The surface covered by this binder was mostly the flank of one helix, together with the end of a second helix and the loops nearby. It belonged to an archaeal DsrE family protein, and the binder was an 84-residue minibinder. Every structure and every gain or loss in binding that I'll describe was a computer's prediction, and none was measured.

Here is the target sequence: MPGALYLLLSGPADAGRALELLRLAESQAGSGDHGVAVLLQGDAVAWLAGGDSDEATGAPLAEAQSTLQVISELGGAVFACSHSLAERGIVPALKVREALAPQRVSQAIARGWQVISG

And here is the starting binder: SRFNAAAFQAFLNSPETKEIFRLLRRLKRLARRGGLSEEDVEEFRRAKERFFEELEKRIDDPEVIRVLQRRVNRFERILERLAR

Predicted structure:
Amino acid sequence: MPGALYLLLSGPADAGRALELLRLAESQAGSGDHGVAVLLQGDAVAWLAGGDSDEATGAPLAEAQSTLQVISELGGAVFACSHSLAERGIVPALKVREALAPQRVSQAIARGWQVISG
Amino acid sequence: SRFNAAAFQAFLNSPETKEIFRLLRRLKRLARRGGLSEEDVEEFRRAKERFFEELEKRIDDPEVIRVLQRRVNRFERILERLAR
Repeated sequence: MPGALYLLLSGPADAGRALELLRLAESQAGSGDHGVAVLLQGDAVAWLAGGDSDEATGAPLAEAQSTLQVISELGGAVFACSHSLAERGIVPALKVREALAPQRVSQAIARGWQVISG
Repeated sequence: SRFNAAAFQAFLNSPETKEIFRLLRRLKRLARRGGLSEEDVEEFRRAKERFFEELEKRIDDPEVIRVLQRRVNRFERILERLAR
């Protein structure tokens, strides 16, 4: 099966939805059978906020950031939309690759990857 | 505020956190080749103990502690199944 690009659109205002998608990405990365990428776009870039940000806090932020870090350690790629980060003034607190979201999505489709959004 | 985002991010960059996640990657690779042993799982358990000790020292929010402990305990259970 080709890999999957997990397009995360839900931010902290819809934490349950965002965390469910991240758990799926982590599970697929843990299987080791397929490529995994996560792309944070729009409100979802708030999961990368650090310091004194009021965008995300507490246990939901801890789960999101630790899950992204585990995905990365398991060989997955983590991207953040550069436009979304700039619009919201977010400096990522995790190591991520900045990307143009339309280009990354188009590349995944061209490779025959699944694009799973949430 | 009980949750301190800066302290949490510093903990995520700690040697104990890096150790356990790097070990998970290595053990996942061993399991794919059918080479995961009980000794490897015991190595993960020792890294888990160090990780939990640092987590409890640095993080004051009990719900954050519980979330991270559940996640690491789940990884241990997965490795135990793969080693059988």

The binder's first helix lay against target A62, Q65 and S66. Its second ran past target V70, E73 and L74 toward G30, and its fourth reached from target A59 to E26. Each round made one mutation in the best binder so far, which I'll call the working design.

Round one was F3L, and the binder carrying it was predicted to underperform the starting design by a wide margin. From a loop near the binder's N-terminus, F3 had rested against target T57, G58 and L61. With leucine, the binder could not be placed reliably, so there were no new contacts to compare. Perhaps the broad ring helped seat that end. F3 stayed.

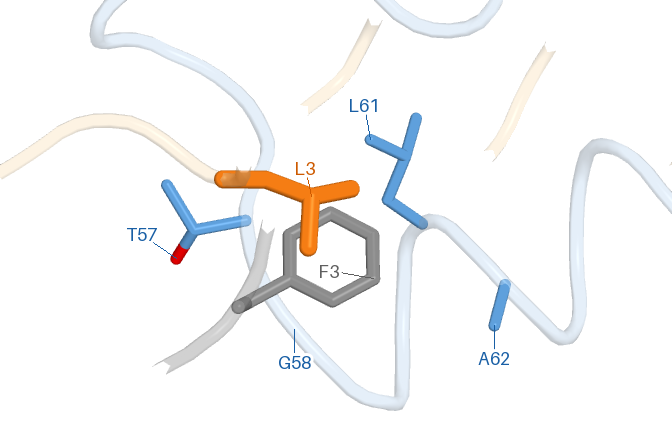
F3L is shown beside target T57, G58, L61 and A62, with the old side chain gray, the new one orange and target residues blue. Dashes in these pictures mark polar contacts in a single prediction; a bond that most other predictions lack is treated as absent in the text.

In round two, with the same baseline, L68E raised predicted affinity. The leucine, on helix 4, had only grazed target A62 and S66, whereas glutamate made a hydrogen bond to S66. Binder R71 also settled against that serine. A carboxylate probably suited the hydroxyl better than a loosely fitted hydrocarbon did, and E68 joined the working design.

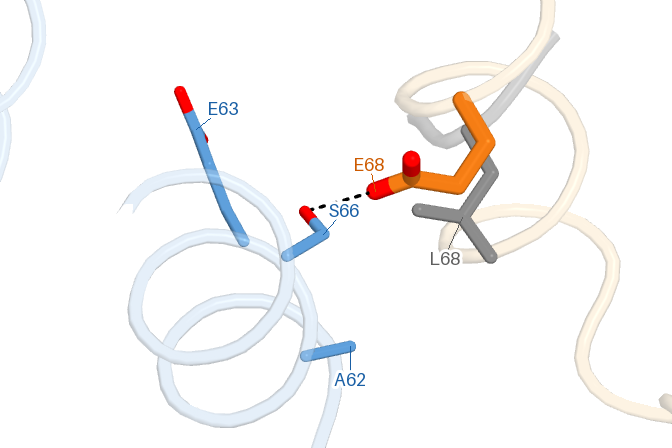
L68E is shown with target A62, E63 and S66.

Round three changed the binder by E63I, and modelled binding was impaired. Both side chains at this helix 4 position touched target A59, so the contacts didn't explain the loss. The glutamate stayed.

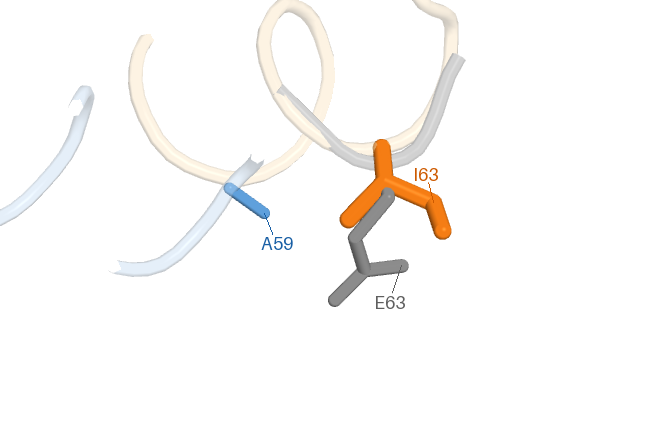
Binder mutation E63I is shown beside target A59.

In round four, given K28N, predicted binding stayed about level. The lysine, on helix 2, had leaned on target G30 and hydrogen-bonded to its backbone. Asparagine gave up the packing but kept the bond, which may have been enough. The working design retained lysine.

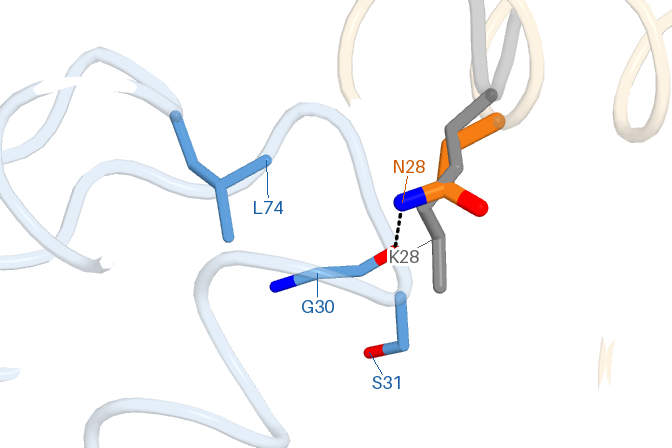
K28N is shown with target G30, S31 and L74.

In round five, the E68N variant lost heavily to the working design on computed affinity. The shorter, neutral asparagine only brushed target S66, and the hydrogen bond was gone. Binder R71 also lost its packing against target T67, and binder Q9 its bond to the backbone of target A49. Set beside the original leucine, this suggested that glutamate's reach or charge mattered, beyond simple polarity. E68 stayed.

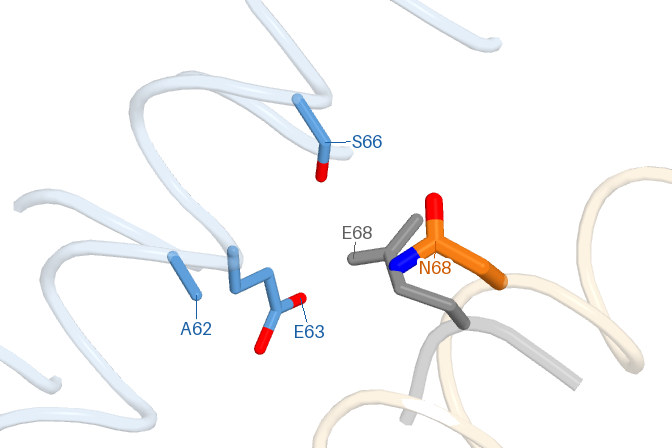
E68N is shown with target A62, E63 and S66.

In round six, the binder with K28E was predicted to fall far short of the working design. Glutamate still touched target G30 but made no hydrogen bond, and binder Q9 again lost its bond to target A49. Lysine and asparagine can donate a hydrogen bond to a backbone carbonyl, while a carboxylate cannot and may be repelled. Either the missing bond or the negative charge could have been responsible. The mutation was dropped.

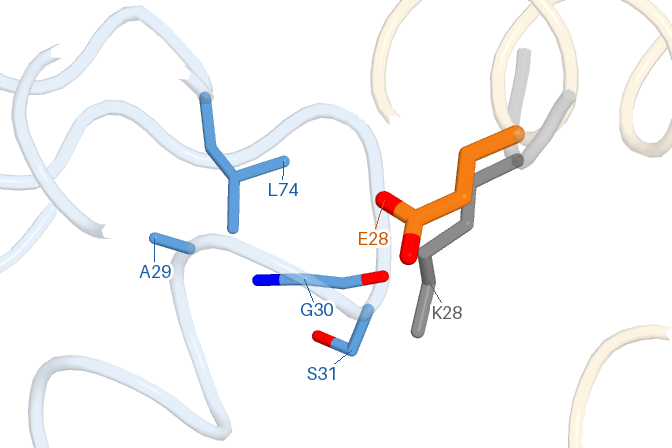
K28E is shown with target A29, G30, S31 and L74.

Round seven's F8L lowered expected affinity relative to the working design. The ring on helix 1 had spanned target A62 and S66, but leucine reached only A62, and the bond from binder Q9 to target A49 disappeared too. The smaller side chain probably covered too little of the target helix, and F8 remained.

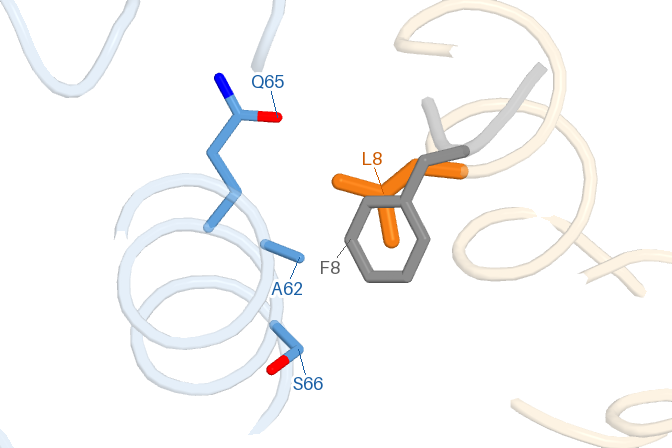
F8L is shown with target A62, Q65 and S66.

Round eight brought V67A, and what followed was a large impairment of predicted binding. The valine on helix 4 had nestled against target E63. Alanine made no lasting contact, and the binder's own E63 came away from target A59. Removing two methyl groups apparently loosened that stretch of helix, so valine stayed.

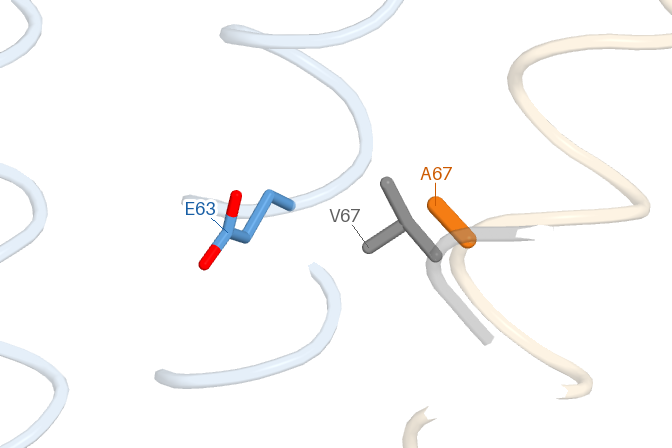
V67A is shown beside target E63.

In round nine, given T17F, predicted binding rose sharply. Threonine, on helix 2, had made no consistent contact with the target. Phenylalanine stretched across target Q69, V70 and E73, where a valine and the carbon stems of two polar side chains offered a plausible bed for a ring. Binder K18 gained contact with target E73, while binder F21 lost it and binder F75 left target V70. The new packing presumably outweighed such losses, and F17 joined E68 in the working design.

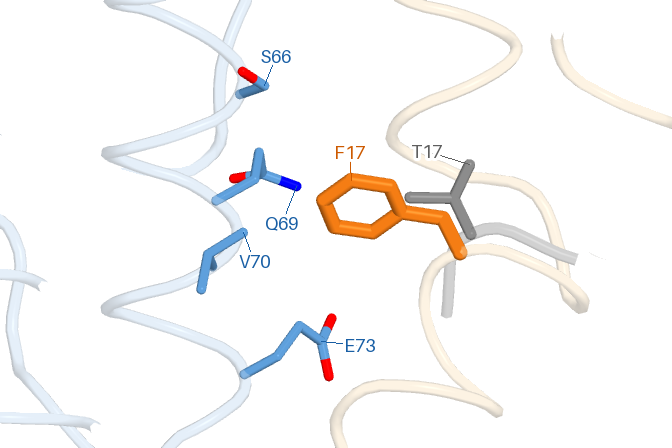
T17F is shown with target S66, Q69, V70 and E73.

In round ten, the R71Q variant lost badly to that updated design on modelled affinity. From helix 4, arginine had formed a salt bridge with target E26, hydrogen-bonded to S66 and T67, and lain against V70. Glutamine managed only a hydrogen bond to E26. Farther off, binder R22 lost its salt bridge to target E73. Arginine's length and charged, branching tip seemed to tie the two target helices to the binder, and it stayed.

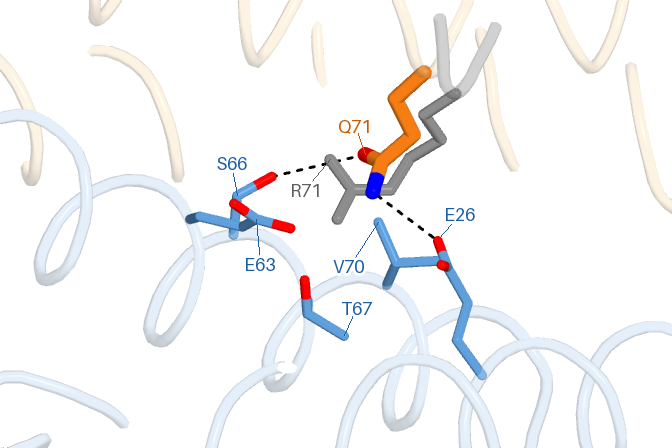
R71Q is shown with target E26, S66, T67 and V70.

In round eleven, the binder with F8R roughly matched the working design in predicted binding. Arginine kept the contact with target A62 and traded S66 for contact with L61 and a hydrogen bond to Q65. Unlike leucine, it may have been long enough to make up for what the ring had supplied. With no clear gain, F8 was kept.

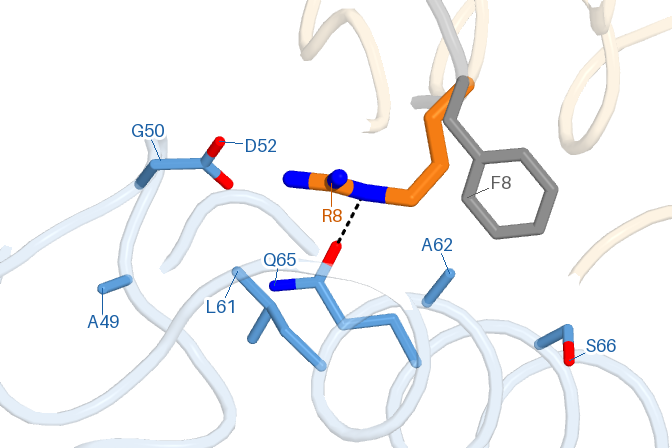
F8R is shown with target residues including L61, A62, Q65 and S66.

In round twelve, R71S took computed affinity far below the baseline. Serine held none of arginine's contacts, and the binder shifted on the target, with binder F17 coming away from target V70 and E73. As with glutamine, a shorter, neutral side chain seemed unable to replace that network. R71 remained.

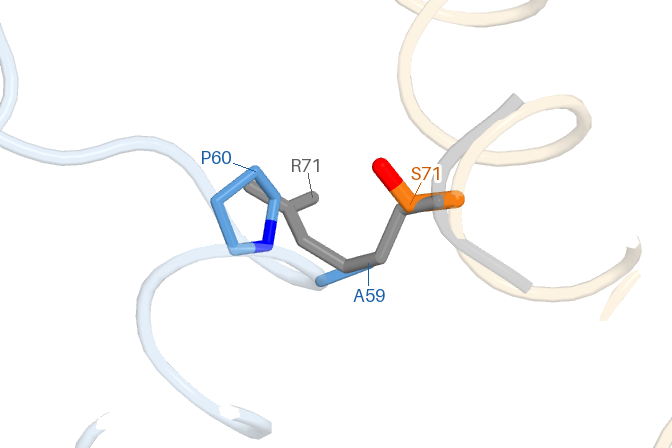
R71S is shown near target A59 and P60, with the old binder laid onto the new pose.

Round thirteen changed the binder by F17M, and predicted binding suffered greatly. Methionine found no stable hold where the ring had covered target Q69, V70 and E73, and binder K18 and R22 both lost touch with E73. Being hydrophobic was apparently insufficient, and a flat, rigid ring may have offered what both methionine and threonine lacked. F17 stayed.

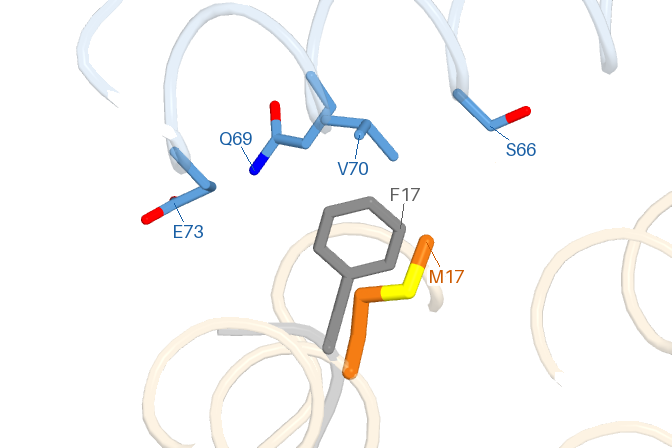
F17M is shown with target S66, Q69, V70 and E73.

In round fourteen, given K28L, modelled binding held roughly steady. Leucine still touched target G30, though it lost the backbone hydrogen bond and the contact with S31. That helped interpret K28E: since leucine managed without the bond, glutamate's negative charge became the likelier cause of its loss. The working design kept K28.

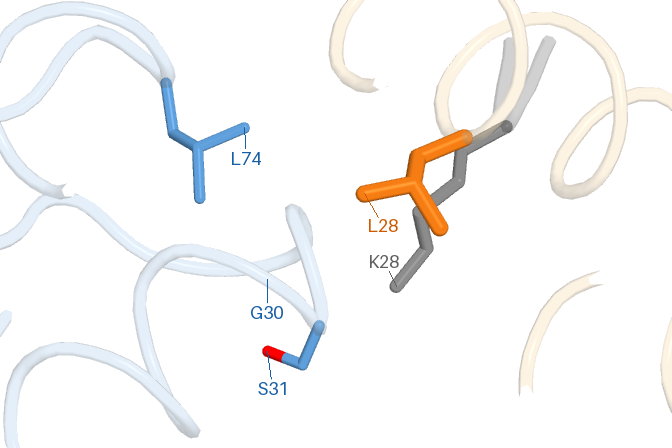
K28L is shown with target G30, S31 and L74.

In round fifteen, the A5K variant about tied with the working design on predicted affinity. Alanine, on helix 1, had touched only target G51. Lysine added contact with target G50 and L61 and hydrogen-bonded to the backbones of G50, S53 and A56. Those bonds may only have repaid the cost of ordering a flexible side chain and stripping away its water. A5 stayed.

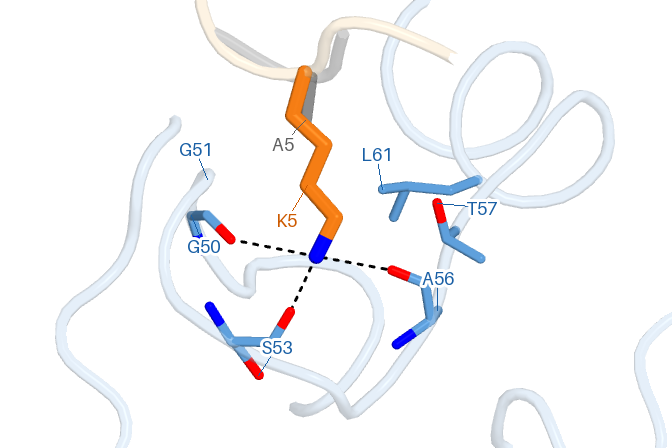
A5K is shown with target G50, G51, S53, A56 and L61.

In round sixteen, the binder with L12Q was predicted to underperform the working design severely. Leucine, on helix 1, had fitted against target Q65 and S66. Glutamine replaced that packing with a hydrogen bond to the Q65 backbone, while binder Q9 lost its own bond to Q65, and binder F17 and K18 left target E73. Nonpolar packing seemed to be worth more here than the new bond, and L12 remained.

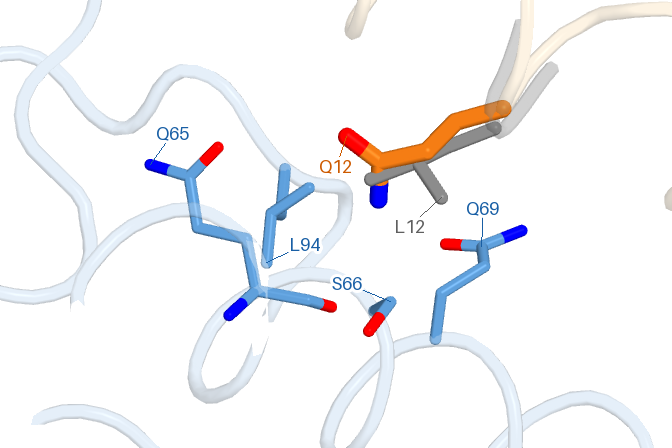
L12Q is shown with target Q65, S66, Q69 and L94.

The best design overall was therefore L68E+T17F. It was predicted to bind far better than the start, and its interface was modelled with confidence.

Here is its sequence: SRFNAAAFQAFLNSPEFKEIFRLLRRLKRLARRGGLSEEDVEEFRRAKERFFEELEKRIDDPEVIRVEQRRVNRFERILERLAR

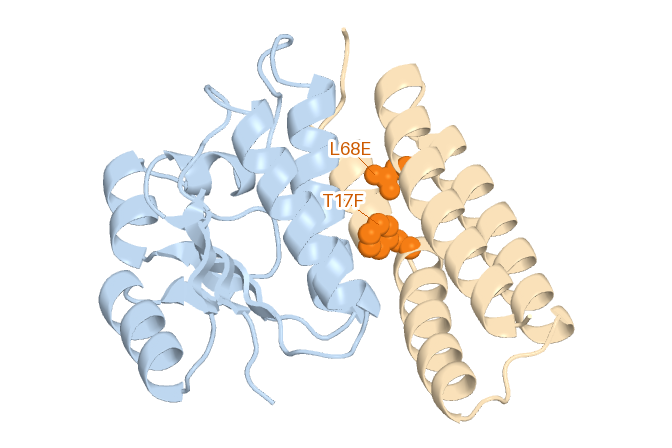
The whole final complex is shown with the target pale blue, the binder pale orange and the side chains of L68E+T17F as orange spheres.

So what did this target want from a binder? The predictions favored an aromatic ring at binder position 17, over target Q69, V70 and E73, and a glutamate at binder position 68, within reach of target S66. They favored arginine at binder position 71, linking target E26 to S66 and T67. Around these, they preferred the nonpolar packing of binder F3, L12 and V67, and a large side chain at position 8, where phenylalanine and arginine both served.

There was some freedom at binder position 5, which accepted alanine or lysine, and at 28, which accepted lysine, asparagine or leucine. The changes to avoid in the binder, by these predictions, were glutamate at 28, isoleucine at 63, leucine at 3 or 8, glutamine at 12, loss of the ring at 17, and shorter side chains at 67, 68 or 71.